# Two helices against a BAG domain: a walk through the edits

Target, a BAG domain-containing protein from flowering plants: MEKRKGKKKELSPQDAALLIQVTFRTYLIRRSQALRALRELAIAKAKLKELRALFNNFSYRRHLARDAEERQRFSEKMIVLLLTVDAIEGAELMVRNAKRSMVDELEAMLDVIDPQPAGRSLSMRRRTFDMPDGVIHKEIAERVAQVVQMLDNEENGTNTFEACL

Starting binder, a minibinder of 76 residues: GKSREEILIFALIFLLLSIPKKQRKKRKKLSRIFRGEDDDDEKFLEKIDEEEEEVDQEDWLFDELFEFVEEKFEKQ

The predicted pose of the binder on its target:
Amino acid sequence: MEKRKGKKKELSPQDAALLIQVTFRTYLIRRSQALRALRELAIAKAKLKELRALFNNFSYRRHLARDAEERQRFSEKMIVLLLTVDAIEGAELMVRNAKRSMVDELEAMLDVIDPQPAGRSLSMRRRTFDMPDGVIHKEIAERVAQVVQMLDNEENGTNTFEACL
Amino acid sequence: GKSREEILIFALIFLLLSIPKKQRKKRKKLSRIFRGEDDDDEKFLEKIDEEEEEVDQEDWLFDELFEFVEEKFEKQ
């Protein structure tokens, strides 16, 4: 069918096919990335539940109050999880809300366990690492992730946290 | 004849009518499960697995359609 008034820019069949292909593949990629982010959030939430259970355990809290080394190790686990959650990518509202909620809870627990460390909040920790700015922060986050992965590999999948209990 | 246009119409209909609306409903449901009760972690992961299966099926379907279009217009 011929358009009598092929005004201005008419989309050719080839251009329309390309646009649909790019649009649809972009949509699938973004959906897959979002599902990956949601799965990582679920894994992080499970780890948060484990830390929360220990934090709410009366006997363990008393142990932490008297053992500075165990208290430091517990704080480090919370900080590693906090950085892991912050590194989860996702622009979707659900992902952003879940990340914020978990970060807020981790920061609240850290505030109780370790009342006066420099850079307790995520924004405070970012400012401490930003020298120069985001490049340093990104590099540190990558190194933390590498260390966590190396520890998991050395344990051959054994959970060192569980073994220490 | 006209199979290219038919493929474009099918892909457009598939993209416009079925996926974005269903995805918004599924995301609302996932959000409620994620924030909900203690056994919701298993339900959350089950829903993620279901959505990943749907993505794989849609990806496979689109790959088949795309190969068909390429074969049709190969060597123009």

BAG domains are best known as partners of Hsp70 chaperones. Every structure and every outcome here comes from computation; nothing has been measured, so whether any of these designs binds is unknown.

The binder lays two helices, joined by a short loop, against helices of the target. The target's surface has two characters. One is greasy: Phe24, Tyr27, Leu35, Leu38, Leu41, Ala42, Met94 and Ala98. The other is basic: Arg25, Arg31, Arg39, Lys45 and Lys49, with Glu92 as an acidic exception. The starting binder answers in kind. Its Ile19, Leu30, Phe34, Phe44, Ile48 and Phe62 pack on nonpolar parts of the target, while its Asp41, Asp49, Glu52, Glu54, Glu58 and Asp63 pair with target arginines and lysines. Binder Arg27 pairs with target Glu92.

Each step below edits the working design, the best so far.

## Step 1: Phe14→Met/Ile48→Ala

Phe14→Met/Ile48→Ala is expected to hurt badly, so the working design stays as it is. Binder Phe14, on helix 1, has no steady contact with the target. Ile48, on helix 2, packs on target Leu35 and Leu38. The variant's placement is too uncertain to read new contacts. Alanine's smaller side chain probably fills less of the space between those leucines, though the pair can't be split.

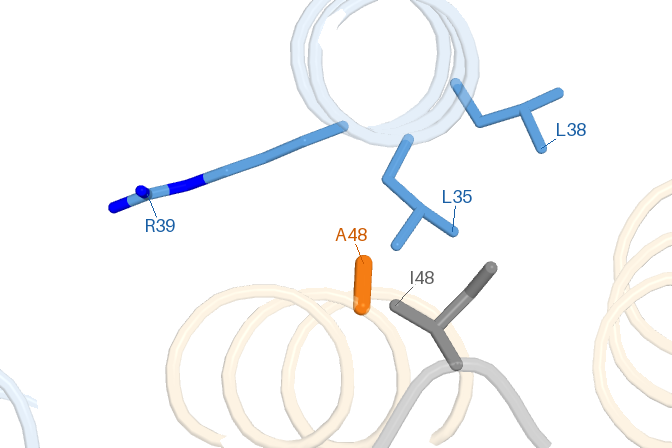
Close-up of Ile48→Ala, with the old side chain gray, the new one orange and target Leu35, Leu38 and Arg39 blue. In every panel, a dashed line is a polar contact in that particular model; the text goes by what most predictions agree on, which may be fewer bonds.

## Step 2: Ile19→Arg/Glu51→Arg

With Ile19→Arg/Glu51→Arg, predicted affinity decreases sharply, and the edits are dropped. Binder Ile19 packs on target Phe24 and Tyr27, and binder Glu51 packs on Leu35. No reliable pose shows where the new arginines go. A likely reason is charge: both edits add positive charge against a target already rich in arginine and lysine.

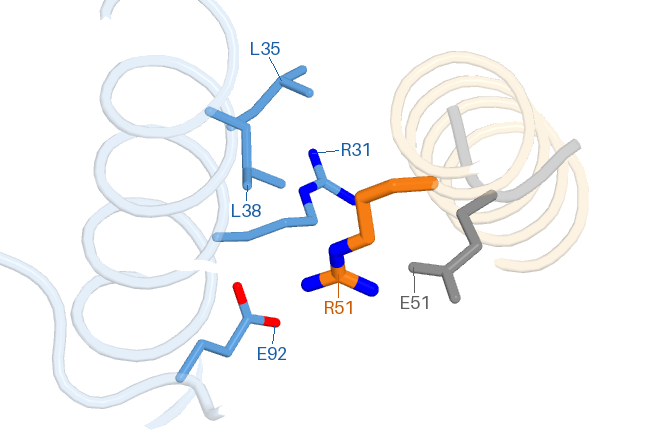
Close-up of Glu51→Arg, with target Arg31, Leu35, Leu38 and Glu92 drawn.

## Step 3: Leu8→Met/Ser31→Ile

Leu8→Met/Ser31→Ile is expected to hurt, and the working design is kept. Leu8 makes no steady contact with the target, whereas Ser31, on helix 1, sits against target Met94. Isoleucine is greasier, which might seem to suit a methionine, but it is also bulkier than serine, and there may be little room for it. The modelled pose is too unsure to confirm this.

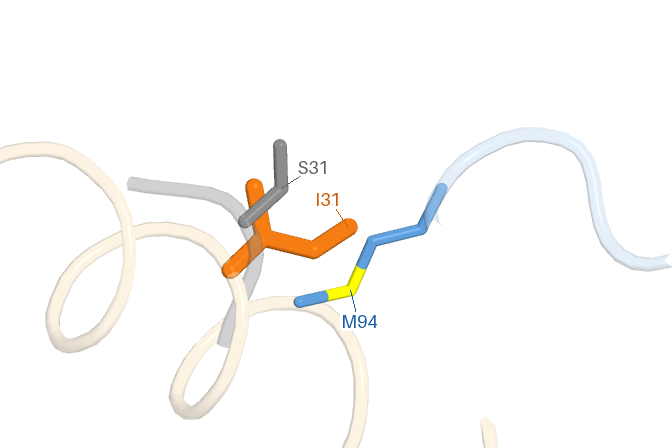
Close-up of Ser31→Ile beside target Met94.

## Step 4: Leu8→Ile/Leu12→Phe

Leu8→Ile/Leu12→Phe leaves predicted affinity about where it was, and the edits are not carried forward. Residue 8 stays clear of the target either way. At position 12, leucine only grazes target Ile20, while phenylalanine packs properly on it. That extra contact brings no visible gain, and the contacts don't say why.

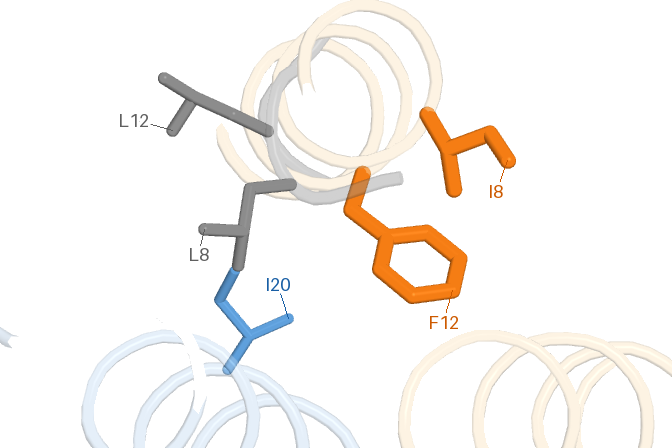
Close-up of Leu12→Phe and Leu8→Ile near target Ile20, with the old binder laid onto the new pose.

## Step 5: Ser31→Val/Phe62→Glu

Ser31→Val/Phe62→Glu is expected to hurt badly; the working design stands. Ser31 again loses its place against target Met94 to a bulkier nonpolar side chain. On helix 2, Phe62 packs on target Gln21, Phe24 and Arg25. Glutamate could in principle attract Arg25, but it probably gives up the nonpolar surface that suits Phe24. The variant's own contacts can't be trusted, and neither edit is isolated.

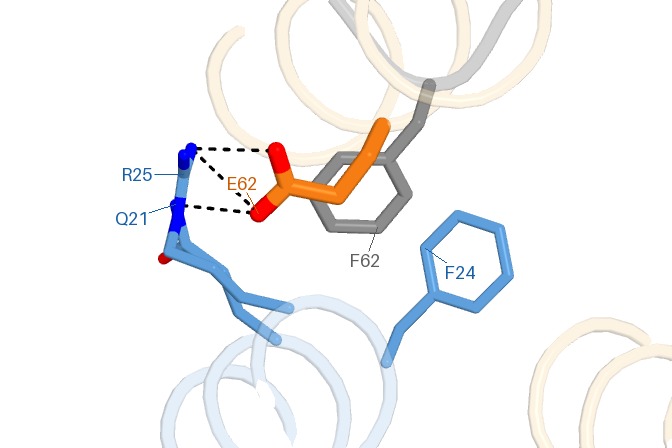
Close-up of Phe62→Glu, with target Gln21, Phe24 and Arg25 drawn.

## Step 6: Ser31→Phe/Asp49→Trp

For Ser31→Phe/Asp49→Trp, predicted affinity decreases, and the working design is unchanged. Ser31 packs on target Met94, and Asp49, on helix 2, forms a salt bridge with target Arg39. Tryptophan has no charge to replace that bridge, which may explain part of the loss. Phenylalanine at 31 may add to it, but the model offers no dependable pose to judge from.

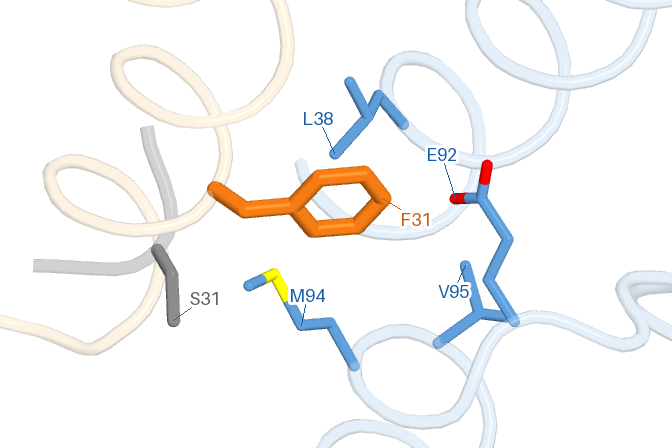
Close-up of Ser31→Phe, with target Leu38, Glu92, Met94 and Val95 drawn.

## Step 7: Leu15→Gln/Leu30→Arg

Leu15→Gln/Leu30→Arg is expected to hurt badly, and it goes no further. Leu15 has no steady contact with the target. Leu30, on helix 1, packs on target Met94, a nonpolar partner that gives arginine's charge nothing to pair with. That mismatch is a plausible cause, although the variant's pose is unclear and Leu15→Gln may contribute.

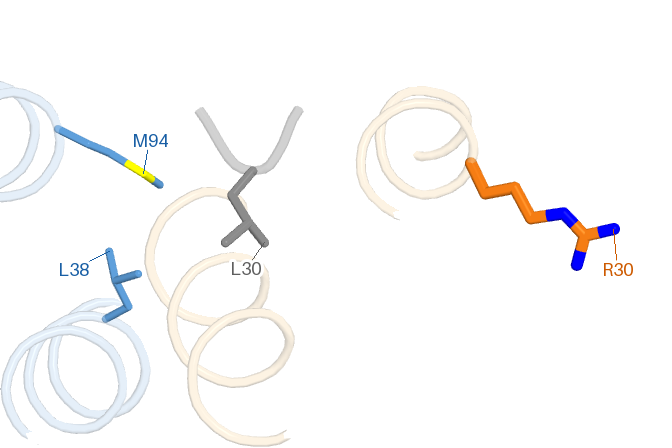
Close-up of Leu30→Arg near target Leu38 and Met94, with the variant laid onto the earlier design's pose.

## Step 8: Phe34→Trp/Phe66→Tyr

Phe34→Trp/Phe66→Tyr is expected to help, and both edits enter the working design. Near the end of helix 1, Phe34 packs on target Leu41, Lys45, Met94 and Ala98. Trp34 keeps all of these and adds Ala42 and Met102, while the binder's backbone at 34 still hydrogen-bonds to Lys45. Residue 66 packs on target Gln21 before and after. Tryptophan's larger aromatic surface is the likelier source of the gain, but the edits came together. Binder Asp41 loses its salt bridge with Lys45 and keeps the one with Lys49.

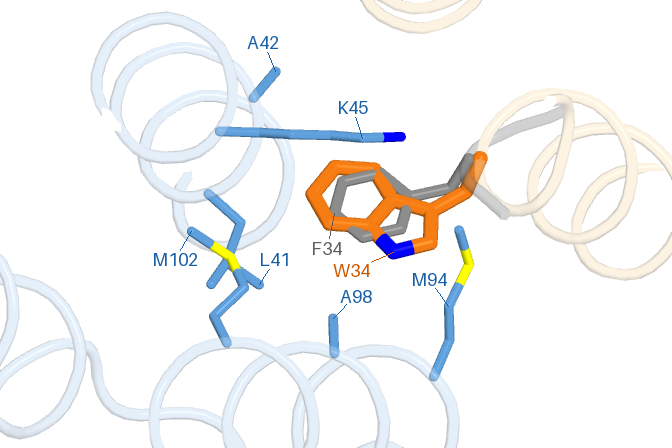
Close-up of Phe34→Trp, with target Leu41, Ala42, Lys45, Met94, Ala98 and Met102 drawn.

## Step 9: Ile19→Leu/Ile48→Trp

With Ile19→Leu/Ile48→Trp, predicted affinity decreases sharply, and the working design holds. Ile19 packs on target Phe24 and Tyr27; Ile48 packs on Leu35, Leu38 and Arg39. Tryptophan is much larger than isoleucine and may not fit at 48, where alanine also failed to help in step 1. The new pose is too uncertain to test the idea.

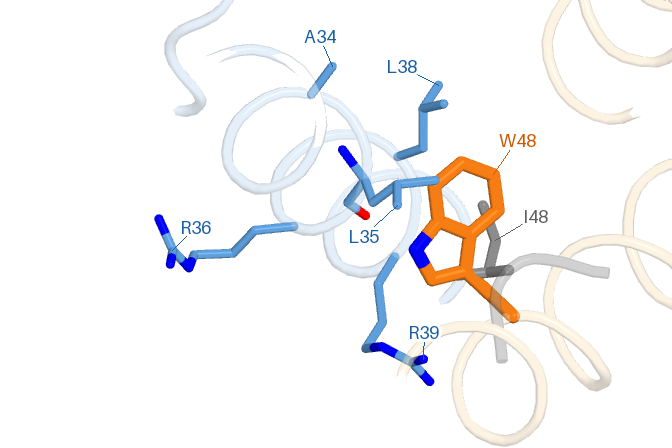
Close-up of Ile48→Trp, with target Ala34, Leu35, Arg36, Leu38 and Arg39 drawn and the variant laid onto the earlier design's pose.

## Step 10: Pro20→Tyr/Asp41→Ile

Pro20→Tyr/Asp41→Ile is expected to help greatly, and the working design takes on both. Pro20, on helix 1, makes no steady contact, while Tyr20 packs on target Tyr27. At the start of helix 2, Asp41 gives up its salt bridge with Lys49, and Ile41 instead packs on Ala42, Lys45, Ala46 and Lys49. Nonpolar contact with the alanines and the lysines' carbon chains may outweigh the lost bridge. The two edits can't be ranked against each other. Elsewhere, binder Leu12 now packs on target Ala17 and Phe73 on Gln14, while Ile19 loses Tyr27.

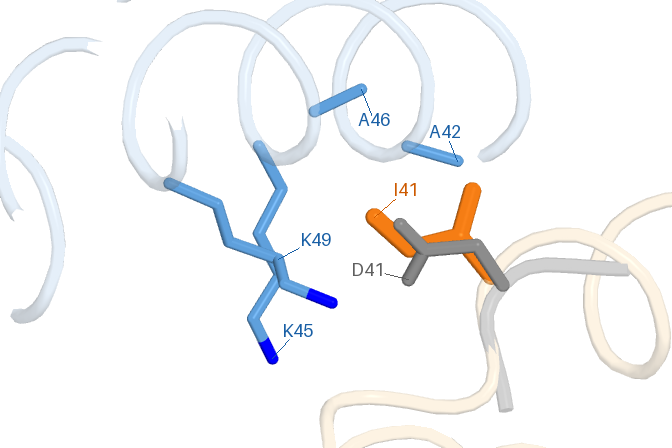
Close-up of Asp41→Ile, with target Ala42, Lys45, Ala46 and Lys49 drawn.

## Step 11: Gln23→Met/Ile41→Thr

Gln23→Met/Ile41→Thr is expected to hurt, so Gln23 and Ile41 remain. Thr41 keeps only Ala46 of the four target residues that Ile41 packs on. Met23 still packs on target Tyr27 but leaves Arg31. Threonine is smaller and more polar than isoleucine, which probably costs nonpolar contact. Binder Arg27 and Val55 also lose packing, on Glu92 and Arg31 respectively.

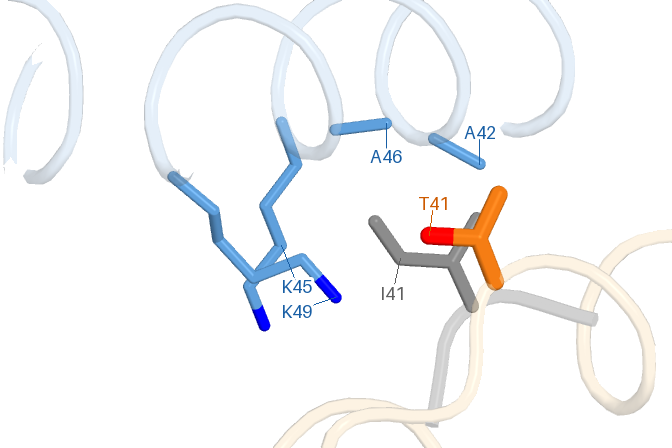
Close-up of Ile41→Thr, with target Ala42, Lys45, Ala46 and Lys49 drawn.

## Step 12: Asp38→Lys/Phe44→Leu

For Asp38→Lys/Phe44→Leu, predicted affinity decreases sharply, and neither edit is kept. Phe44, on helix 2, packs on target Leu38, Ala42 and Met94; Leu44 holds only Ala42. Asp38, in the loop, brushes target Lys49, and Lys38 has no steady contact. Leucine's smaller surface fits the lost packing, and a lysine facing a lysine is unlikely to help. Several neighboring contacts shift too, including the loss of Arg27's packing on Glu92.

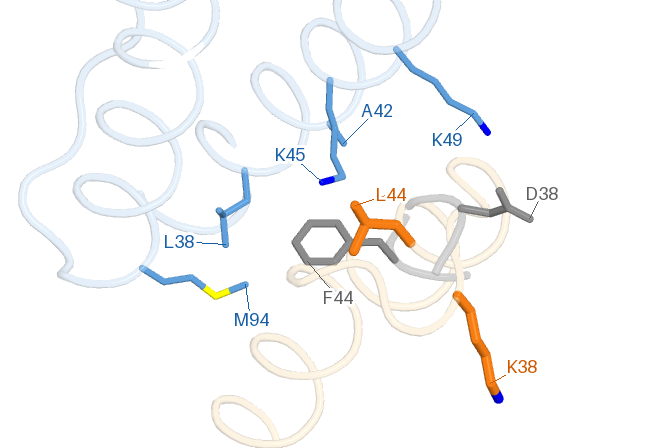
Close-up of Phe44→Leu and Asp38→Lys, with target Leu38, Ala42, Lys45, Lys49 and Met94 drawn.

## Step 13: Ile19→Trp/Arg27→Trp

Ile19→Trp/Arg27→Trp is expected to hurt, and the working design stays put. The packing grows: Trp19 reaches target Phe24, Tyr27 and Leu28, and Trp27 reaches Ala34, Leu38, Glu92 and Met94. What goes is Arg27's salt bridge with target Glu92, which uncharged tryptophan can't replace, and that may matter more. Binder Leu12, Ile13 and Gln23 also lose contacts.

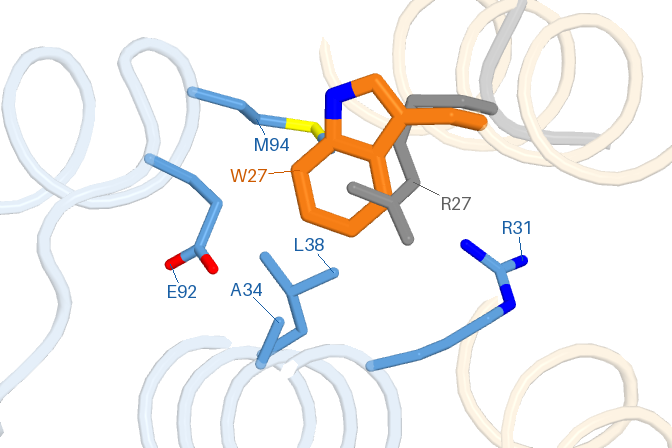
Close-up of Arg27→Trp, with target Arg31, Ala34, Leu38, Glu92 and Met94 drawn and the old binder laid onto the new pose.

## Step 14: Val55→Ile/Asp59→Tyr

Val55→Ile/Asp59→Tyr makes no real difference to predicted affinity, and the working design is left alone. On helix 2, Ile55 keeps target Arg31 and adds Leu28. Asp59 has a salt bridge with target Arg25 and packs on Leu28; Tyr59 trades the bridge for a hydrogen bond and packing on Arg25, still touching Leu28. Gains and losses may simply cancel.

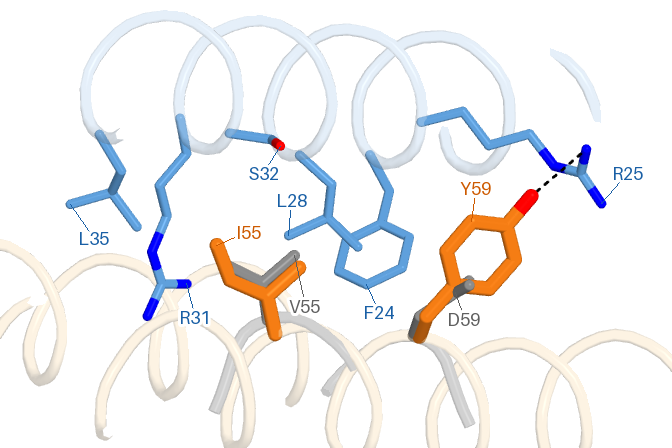
Close-up of Val55→Ile and Asp59→Tyr, with target Phe24, Arg25, Leu28, Arg31, Ser32 and Leu35 drawn.

## Step 15: Ile9→Val/Arg24→Gln

Ile9→Val/Arg24→Gln is expected to help, and the working design adopts both edits. Both residues lie on helix 1. Ile9 packs on target Ala16 and Ala17; Val9 keeps Ala16 and exchanges Ala17 for Pro13 and Leu151. Arg24 has no steady contact, while Gln24 packs on target His137 and hydrogen-bonds to it. An uncharged polar side chain seems well matched to that histidine, but the share owed to each edit is unknown.

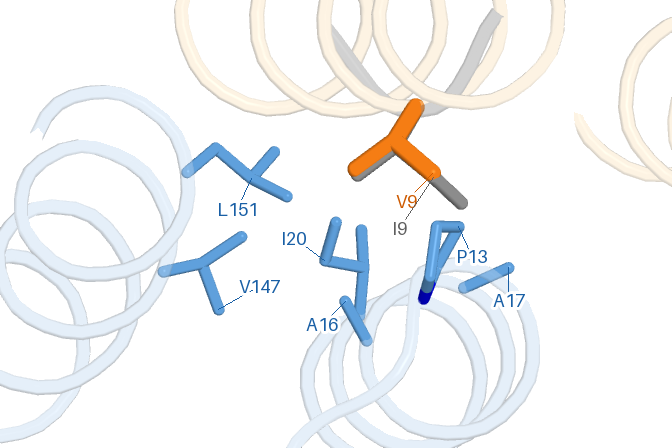
Close-up of Ile9→Val, with target Pro13, Ala16, Ala17, Ile20, Val147 and Leu151 drawn and the old binder laid onto the new pose.

## Step 16: Tyr20→Ala/Glu58→Gln

With Tyr20→Ala/Glu58→Gln, predicted affinity decreases sharply, and the working design keeps Tyr20 and Glu58. Tyr20 now packs on target Tyr27, His137 and Ile140 and hydrogen-bonds to His137. Ala20 has no steady contact at all. Glu58 merely skims target Phe24, whereas Gln58 packs on Phe24 and Leu28. Losing the tyrosine's aromatic ring and hydroxyl is the likelier cause, though the edits are not separated.

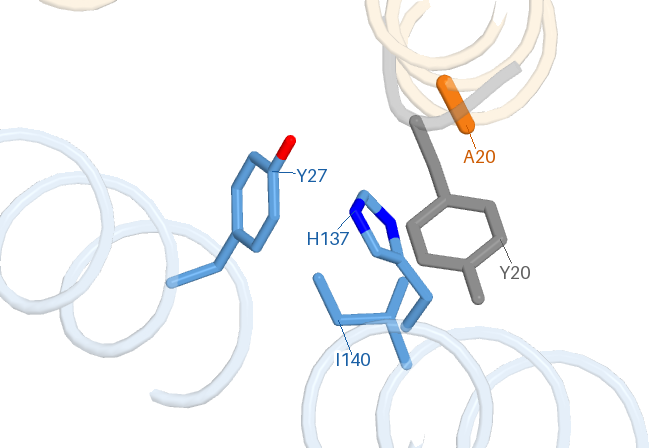
Close-up of Tyr20→Ala, with target Tyr27, His137 and Ile140 drawn.

## Step 17: Glu37→Asp/Asp39→Val

Glu37→Asp/Asp39→Val leaves predicted affinity essentially level, and the edits are set aside. Both positions are in the loop. Residue 37 has no steady contact in either form. Asp39 forms a salt bridge with target Lys49; with Val39, the binder's backbone hydrogen-bonds to Lys49 instead, which may offset the loss. The backbone hydrogen bond from Trp34 to target Lys45 also disappears.

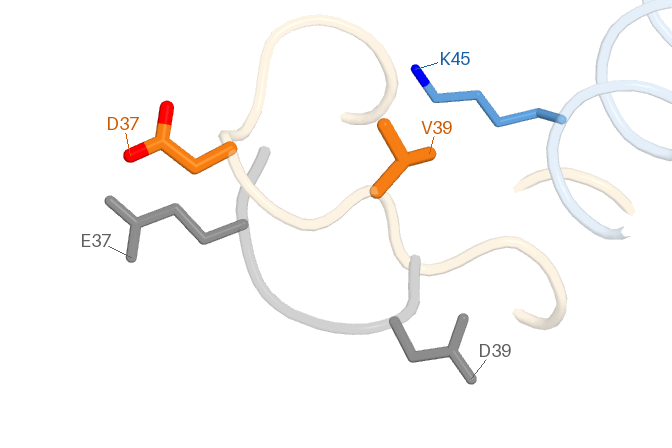
Close-up of Asp39→Val and Glu37→Asp near target Lys45, with the old binder laid onto the new pose.

## Step 18: Ile13→Ser/Leu15→Phe

Ile13→Ser/Leu15→Phe is expected to hurt, and the working design is retained. Ile13, on helix 1, packs on target Ile20, Val147 and Val148, while Ser13 scarcely reaches Ile20. Phe15 gains packing on target Phe24, where Leu15 has no steady contact. Small, polar serine is a poor match for three nonpolar partners, which probably outweighs that gain.

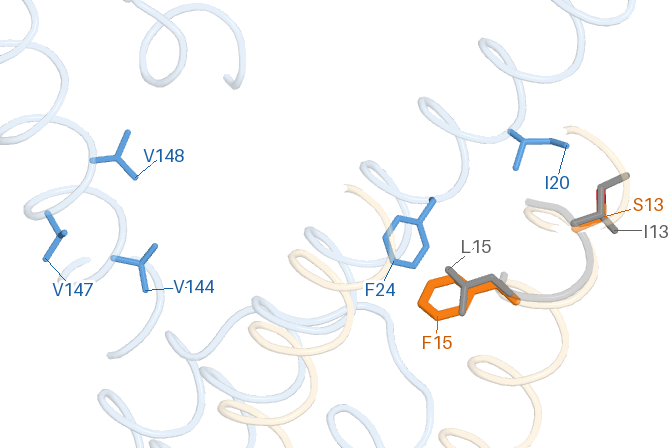
Close-up of Ile13→Ser and Leu15→Phe, with target Ile20, Phe24, Val144, Val147 and Val148 drawn.

## The final design

The best design overall is the working design from step 15. It carries Ile9→Val, Pro20→Tyr, Arg24→Gln, Phe34→Trp, Asp41→Ile and Phe66→Tyr, and its predicted affinity is far above the starting binder's.

Final binder: GKSREEILVFALIFLLLSIYKKQQKKRKKLSRIWRGEDDDIEKFLEKIDEEEEEVDQEDWLFDELYEFVEEKFEKQ

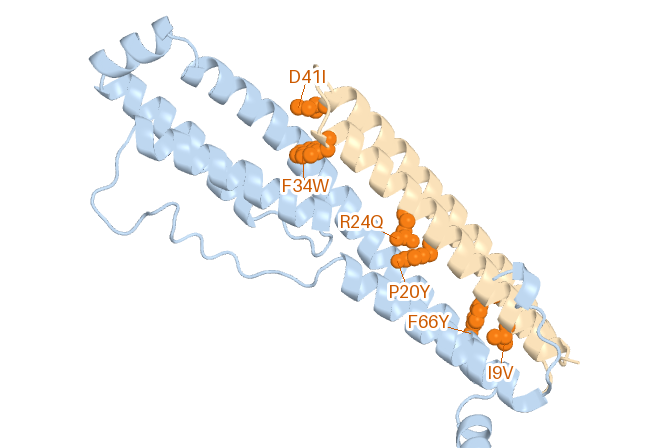
The whole final complex, with the target pale blue, the binder pale orange and the side chains that differ from the start as orange spheres.

## What this target wants from a binder

The predictions favor nonpolar side chains of the right size along both helices. On helix 1, Ile13 suits the target's Ile20, Val147 and Val148, and Leu30 suits Met94. Position 34 favors a large aromatic, with tryptophan ahead of phenylalanine. On helix 2, Ile41, Phe44, Ile48 and Phe62 cover the target's nonpolar patches; at 48, both smaller alanine and larger tryptophan appear in losing pairs.

Position 20 favors tyrosine, which both packs and hydrogen-bonds near target His137, and glutamine at 24 meets the same histidine. Around the basic rim, acidic residues such as Asp49 and Glu52 answer target Arg39, while Arg27 answers Glu92. Not every salt bridge is worth keeping, though: isoleucine does better than aspartate at 41, and positions 39 and 59 tolerate losing theirs.

The predictions advise against charge on nonpolar contacts, as with arginine at 19 or 30 and glutamate at 62, and against added positive charge at 51. They also disfavor larger nonpolar residues at 31, where isoleucine, valine and phenylalanine all appear in losing pairs, and any of the replacements tried for Ile19. More contact alone is no guarantee, as tryptophan at 19 and 27 shows. Because every step changes two residues, these lessons about single positions remain inferences.